Mutations in a minibinder designed against porphobilinogen deaminase

The target is bacterial porphobilinogen deaminase, with this sequence: MLSPLNHKLTEMAVRAERAFLRRLEGGCQVPIAAHASFHEGGLTLAGMVAELDGRNVVRGEVLGSGEEAEELGVRLAEELLARGADNILRNIYGK

The starting minibinder is: NPFSEREIIELALLYFERLISEALKDANRGDEEGVRFYFRHATVNFRFLTRLLRESDDPEDRELAERVEKAYRDIVIYIIKKLKKRKNQ

Predicted complex (target, then binder):
Amino acid sequence: MLSPLNHKLTEMAVRAERAFLRRLEGGCQVPIAAHASFHEGGLTLAGMVAELDGRNVVRGEVLGSGEEAEELGVRLAEELLARGADNILRNIYGK
Amino acid sequence: NPFSEREIIELALLYFERLISEALKDANRGDEEGVRFYFRHATVNFRFLTRLLRESDDPEDRELAERVEKAYRDIVIYIIKKLKKRKNQ
């Protein structure tokens, strides 16, 4: 078992990642990736949404506090949607 | 696309490892819904990641694809057996 501090940090990272996935509605049919980790500056969440063939990828990063983990996940998801991830998701379902 | 293929592969790999780790935690504590959630995403990510690695000109990426495939298969078998044992208790 990891130390109690490391366990709590991982829980916050996972919450950010899970909130990102849920805001994109899971994306079971498209490649979605997210990874959060703690650094001296706080919690960083990186994420992407891609077309199945990998030719169109929308990617970004956000930084925040672990207390805001779920809000951070939602914020990144909405940023990616505004930058074209909505088109990637819509094209899959609209076919 | 300004994102490099290497950066995409690295993020997909980190995510694969996270998804598998979380699915294993959920399987060990009998959380079937958590296993289904993370495993579903792991399968899509696995297909994407291995496709990118196999299409790479770098022989190290093709070797990595084989390791990822083996790890995926081994973990799938472990999770299925773990969930069957808990249901039978």

All structures are models, and effects on binding are predicted from their interfaces rather than measured.

1. The first mutant is Phe3Lys/Val44Ala. Phe3, in the binder's first helix, rests against target Arg59, and Val44, in the second, against target Cys28. Predicted binding is stronger, and both mutations are kept. Lys3 makes no lasting contact, while Ala44 still reaches Cys28. A small side chain may suit this target loop, but either mutation could be responsible.

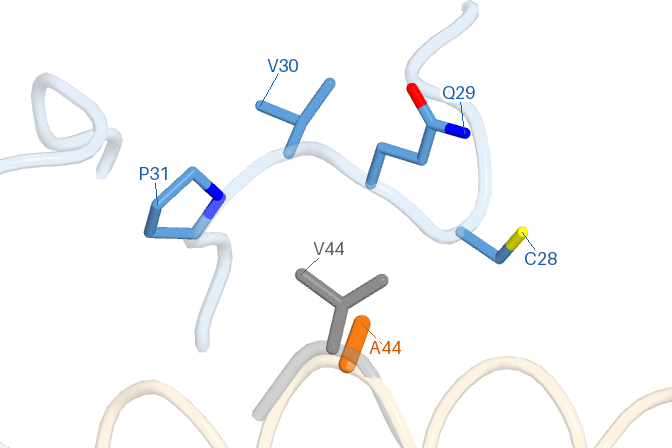
Val44Ala beside target Cys28 to Pro31, with the old side chain gray, the new one orange and target residues blue. Only one of the repeated predictions is pictured each time, with dashes for its possible hydrogen bonds; only those that persist from model to model count as bonds in the text.

2. Glu69Leu replaces a third-helix residue that has no persistent contact with the target. The mutant is expected to be a stronger binder and becomes the best design so far. Leu69 also stays off the interface. Elsewhere, binder Tyr38 settles against target Arg18 and binder Ala44 against target Gln29, while binder Arg51 loses a hydrogen bond. Any benefit is presumably indirect.

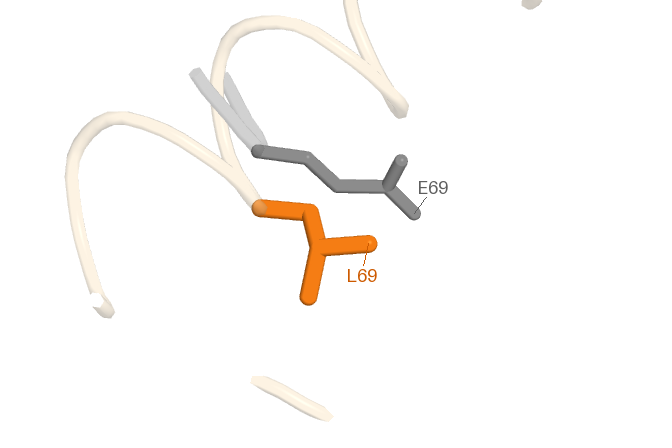
Glu69Leu, with no target residue near enough to draw.

3. Ala44Asn/Phe48Leu alters the second helix, where Ala44 touches target Gln29 and Val30, and Phe48 covers target Pro31, Met48, Ala50 and Gly54. Predicted binding is weaker. Asn44 hydrogen-bonds to the target backbone at Cys28 and Val30, but Leu48 retains only Pro31. The lost nonpolar coverage may outweigh the new bonds, although the mutations are not separated.

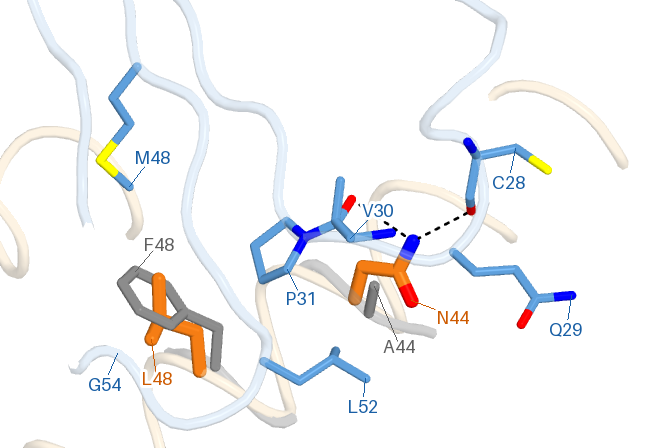
Ala44Asn/Phe48Leu with target Cys28 to Pro31, Met48, Leu52 and Gly54.

4. Arg18His changes a first-helix arginine that lies against target Val14, forms a salt bridge with target Glu17 and hydrogen-bonds to the backbone of target Ala36. A weaker binder is expected. His18 hydrogen-bonds to Glu17 and touches target His35, and the binder moves on the target. Shorter and mostly uncharged, histidine probably cannot replace the salt bridge.

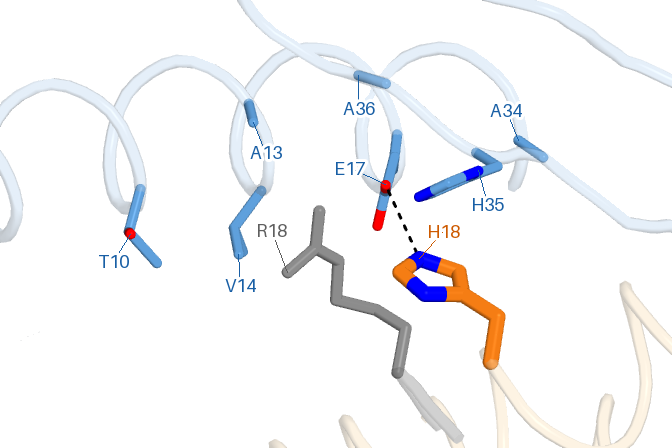
Arg18His with target Val14, Glu17, His35 and Ala36.

5. In Glu22Gln/Tyr38Arg/Ala44Val, the original residues contact target Val14, target Arg18 (with a hydrogen bond) and target Gln29 and Val30, respectively. Predicted binding is weaker. Gln22 keeps Val14, and Val44 meets target Val30 and Pro31. Arg38 loses the hydrogen bond and brings a positive charge near target Arg18, so repulsion is a plausible, though not isolated, cause.

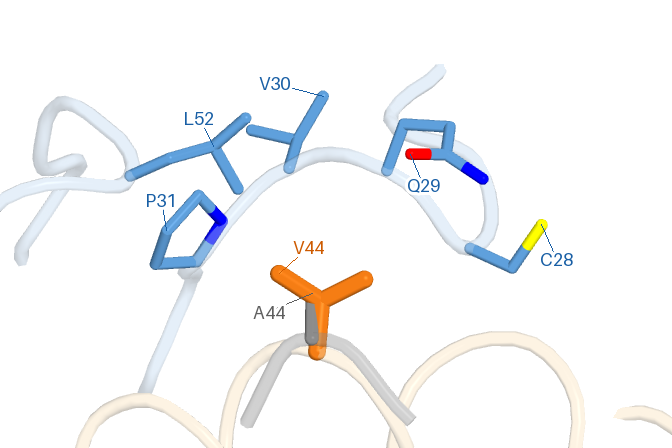
Ala44Val with target Cys28 to Pro31 and Leu52.

6. Phe39Met affects a second-helix residue that does not consistently reach the target. Predicted binding is essentially unchanged, and Phe39 stays. Met39 does not engage the target either. Binder Ile8, Tyr38 and Ala44 each shed some contact, suggesting that such small rearrangements can matter little.

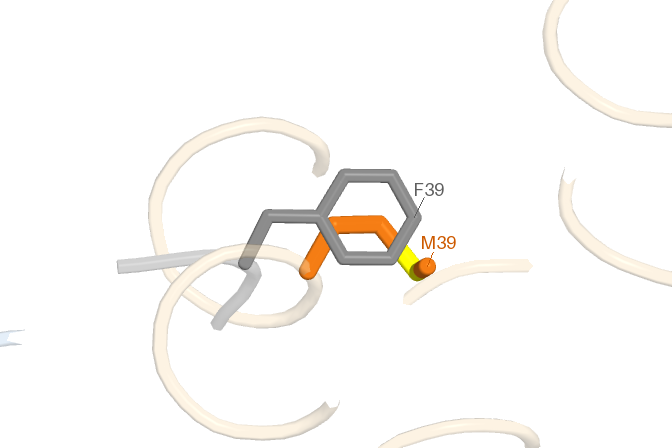
Phe39Met, with no target residue within drawing range.

7. Glu10Gln/Tyr15Lys pairs two first-helix positions: Glu10 has no regular target partner, while Tyr15 lies on target Leu21, Ala33 and Ala34. The mutant is expected to be a much weaker binder. Gln10 remains unengaged and Lys15 touches the same residues as tyrosine, but binder Leu11 loses target Ala34, His35 and Ala46. Placing a charge on this nonpolar patch is the likelier cause, though Gln10 may contribute.

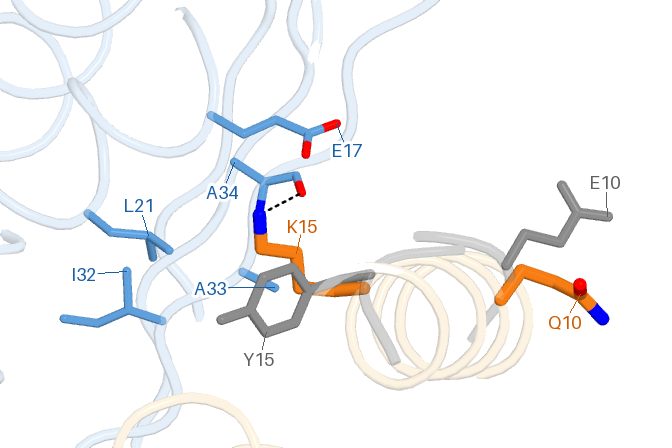
Glu10Gln/Tyr15Lys with target Glu17, Leu21, Ala33 and Ala34.

8. Arg18Ile puts a branched hydrocarbon in place of the binder arginine that contacts target Val14, Glu17 and Ala36. Predicted binding is weaker. Ile18 touches only target His35, and binder Leu11 slips off target Ala34 and His35. Isoleucine offers Glu17 neither a charge nor a hydrogen bond, which probably explains the loss.

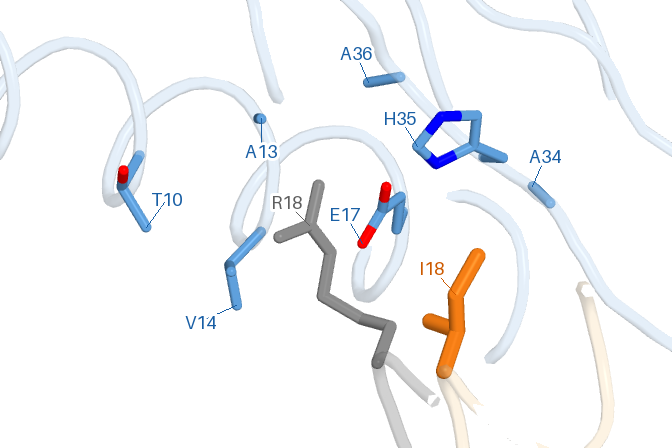
Arg18Ile with target Val14, Glu17, His35 and Ala36.

9. Ile8Asp/Leu11Phe changes first-helix residues that face the target's strands. Ile8 contacts target Met48, Val57 and Arg59, and Leu11 contacts target Ala34, His35 and Ala46 to Met48. Predicted binding is much weaker. Asp8 trades its nonpolar contacts for a salt bridge to Arg59, while binder Glu7 loses its own. Phe11 keeps leucine's partners and adds target Ala33. Charge beside a nonpolar surface, crowding by the ring, or both may be responsible.

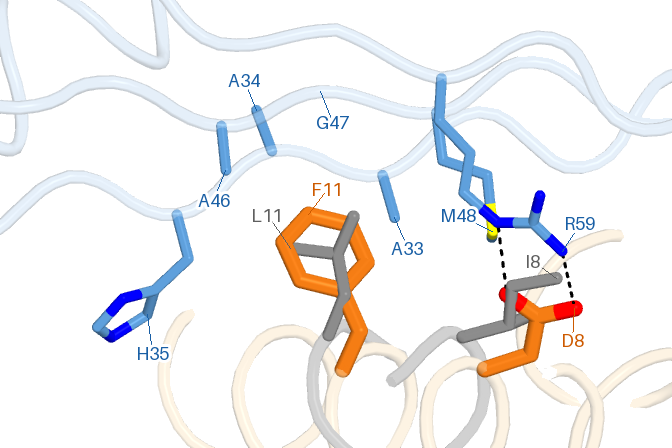
Ile8Asp/Leu11Phe with target Ala33 to His35, Ala46 to Met48 and Arg59.

10. Phe48Asp replaces only the binder ring that spans target Pro31, Met48, Ala50 and Gly54. This mutant is expected to be a weaker binder. Like Leu48 earlier, Asp48 reaches only Pro31, suggesting that the patch needs a broad nonpolar side chain.

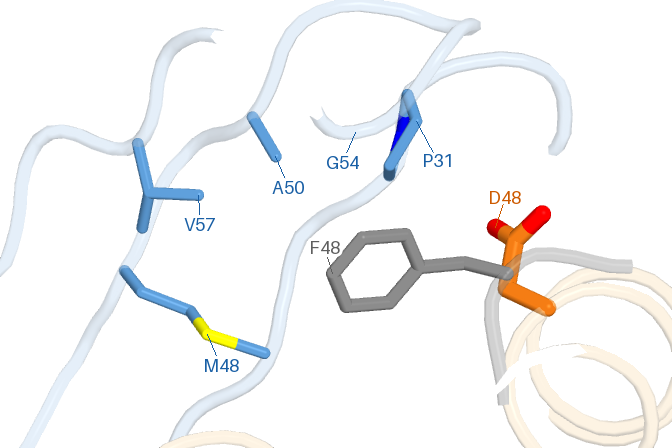
Phe48Asp with target Pro31, Met48, Ala50, Gly54 and Val57.

11. Ala44Ser adds a hydroxyl to the binder residue beside target Gln29 and Val30. Predicted binding is about the same, so Ala44 is retained. Ser44 sits against target Val30 and Pro31, and this loop appears to accept either small residue.

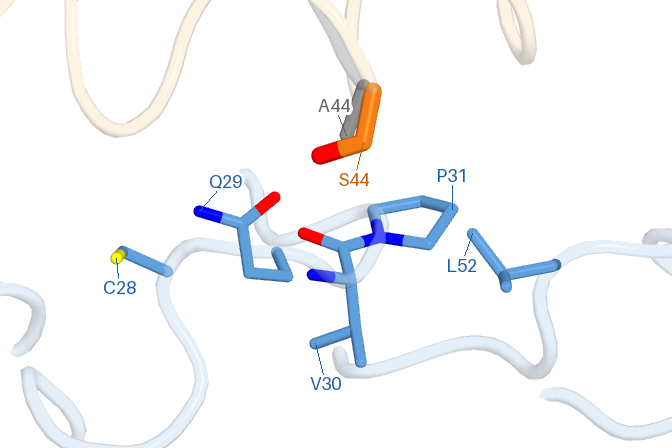
Ala44Ser with target Cys28 to Pro31 and Leu52.

12. Phe37Gln removes a second-helix ring that leans on target Arg18, Leu21 and Arg22. The mutant is expected to be a weaker binder. Gln37 holds none of these contacts, and binder Tyr38 lies less closely against target Arg18. A polar amide probably covers the leucine and the arginines' hydrocarbon stems less well than a ring.

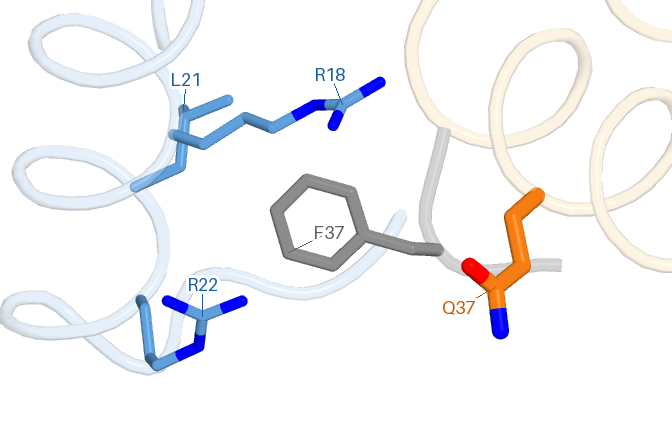
Phe37Gln with target Arg18, Leu21 and Arg22.

13. Ser4Tyr enlarges a first-helix residue that hydrogen-bonds to target Arg59. Predicted binding is weaker. Tyr4 rests against Arg59 without that bond, binder Phe37 loses target Leu21, and binder Tyr38 loses its hydrogen bond to target Arg18. The added bulk may unsettle contacts well beyond this position.

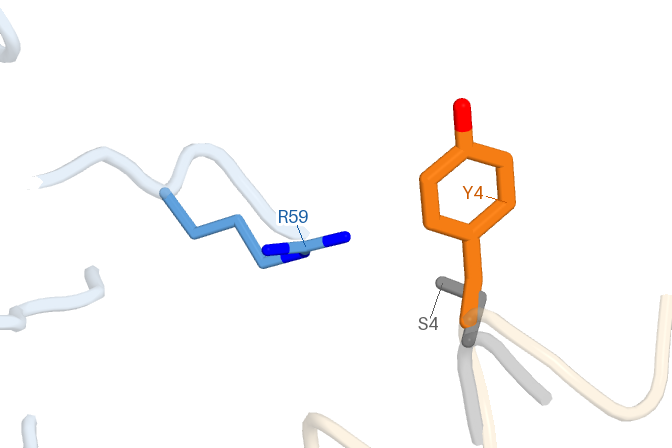
Ser4Tyr with target Arg59.

14. Arg18Tyr substitutes a phenol for the binder's link to target Val14, Glu17 and Ala36. A much weaker binder is expected. Tyr18 keeps only Val14, and binder Glu22 loses that same residue. Binder Tyr15 gains a hydrogen bond to the backbone of Glu17, which apparently does not compensate for the missing salt bridge.

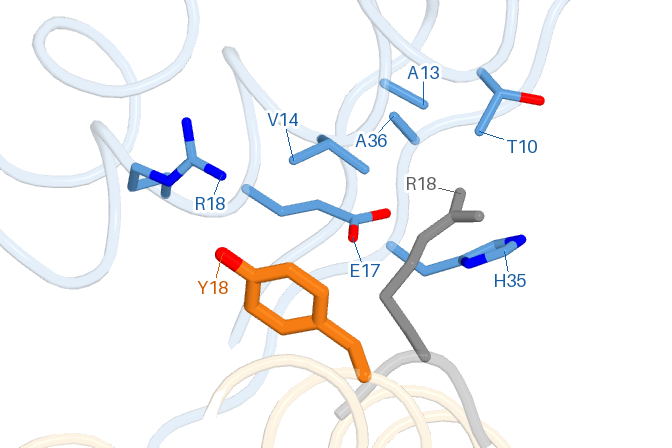
Arg18Tyr with target Val14, Glu17, Arg18 and Ala36.

15. Arg18Phe places a ring without the hydroxyl at the same binder position, again replacing arginine's contacts with target Val14, Glu17 and Ala36. Predicted binding is weaker, though less so than with tyrosine. Phe18 touches target Val14, Glu17 and Arg18. Every replacement tried lacks the salt bridge, which points to a need for a long, positive side chain.

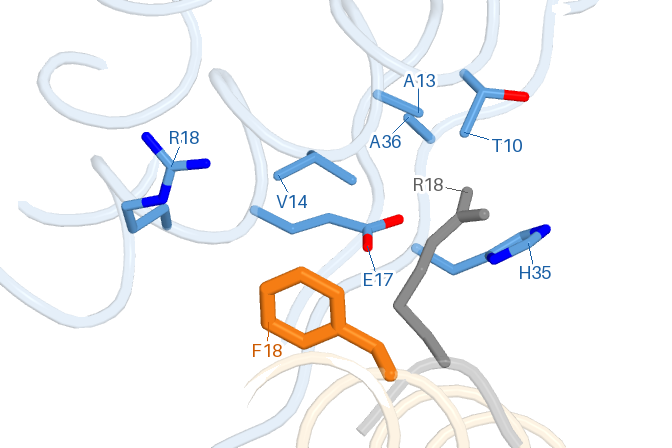
Arg18Phe with target Val14, Glu17, Arg18 and Ala36.

16. The next mutant is Tyr15Ala/Glu22Leu/Lys84Ala. Tyr15 contacts target Leu21, Ala33 and Ala34, Glu22 contacts target Val14, and Lys84, in the third helix, has no stable target contact. Predicted binding is stronger, and all three mutations carry forward. Ala15 touches only Ala33, Leu22 keeps Val14, and Ala84 remains away from the target. Binder Phe48 gains target Leu52, while binder Arg18 loses its bond to target Ala36. Leucine may match valine better than glutamate does, and alanine removes bulk without adding lysine's charge, but no one mutation can be credited.

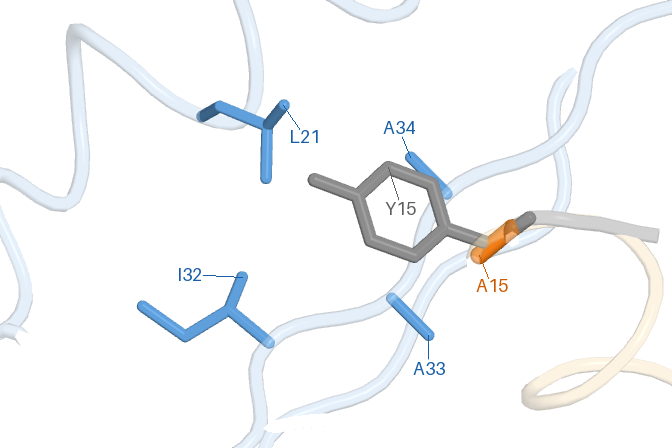
Tyr15Ala with target Leu21 and Ile32 to Ala34.

17. Ile8Val/Arg40Asn shortens Ile8, which contacts target Met48, Val57 and Arg59, and second-helix Arg40, which contacts target Cys28. Predicted binding is comparable to that of the best design so far, and neither mutation is kept. Val8 loses Val57, and Asn40 only grazes Cys28. Both contacts seem dispensable.

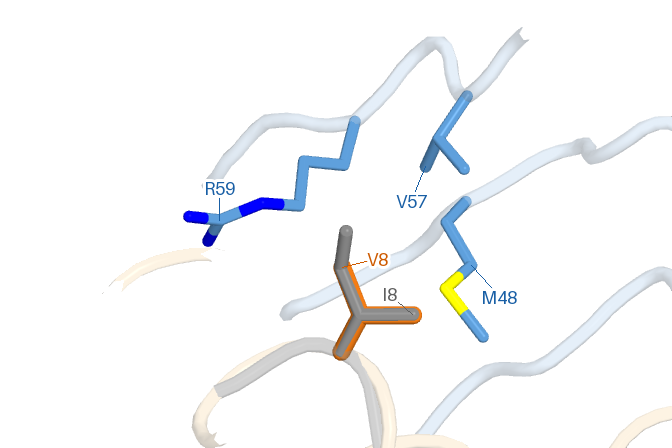
Ile8Val with target Met48, Val57 and Arg59.

18. Ile8Ala/Arg40His again changes the binder residues that face target Met48, Val57 and Arg59 and target Cys28. The mutant is expected to bind about as strongly and is not adopted. Ala8 keeps only Met48, His40 brushes Cys28, and binder Ser4 loses its hydrogen bond to Arg59. Binder Leu11 now reaches Arg59, perhaps compensating. Position 8 seems to tolerate smaller nonpolar residues.

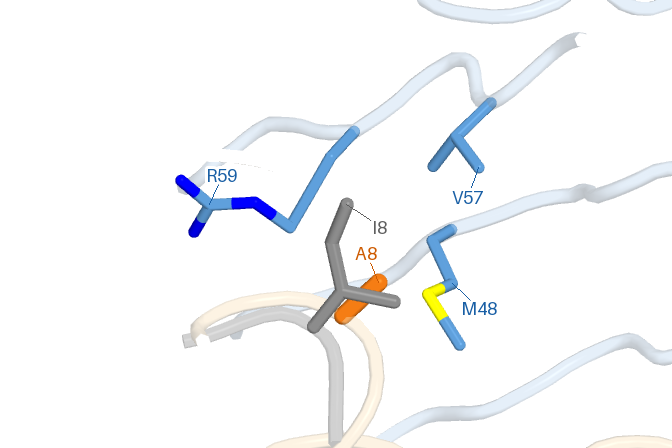
Ile8Ala with target Met48, Val57 and Arg59.

The best design overall is mutant 16, which carries Phe3Lys/Tyr15Ala/Glu22Leu/Val44Ala/Glu69Leu/Lys84Ala and is expected to be a much stronger binder than the starting design. Its sequence is: NPKSEREIIELALLAFERLISLALKDANRGDEEGVRFYFRHATANFRFLTRLLRESDDPEDRELAERVLKAYRDIVIYIIKKLAKRKNQ

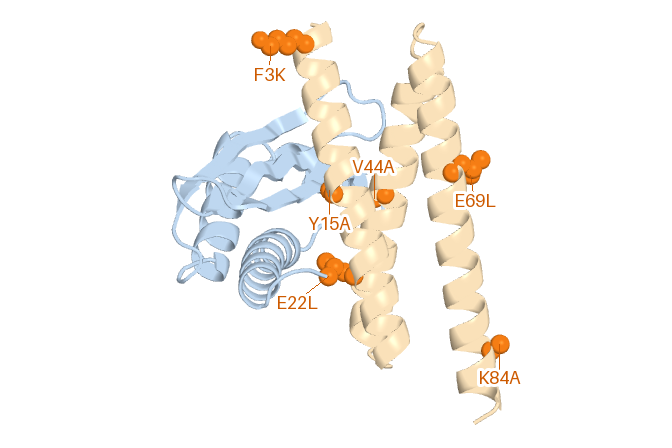
The final complex, with the target pale blue, the binder pale orange and side chains that differ from the start as orange spheres.

The predictions favor an arginine at binder position 18 to pair with target Glu17, and phenylalanines at binder positions 37 and 48, the first over target Leu21 and Arg22 and the second over the patch around target Pro31 and Met48. Binder Leu11 on the target's strands and binder Tyr38 beside target Arg18 also appear worth keeping, although neither was mutated alone. Small residues suit binder positions 4 (serine) and 44 (alanine or serine), and nonpolar residues from alanine to isoleucine are accepted at position 8. Binder Ala15 and Leu22, facing target Ala33 and Val14, are favored as part of a combination.

The predictions disfavor neutral replacements for binder Arg18, loss of the ring at binder position 37 or 48, and bulk at position 4. With less certainty, because other mutations accompanied them, they also argue against charge on the nonpolar surfaces beneath binder positions 8 and 15, and against a positive residue at binder position 38, next to target Arg18.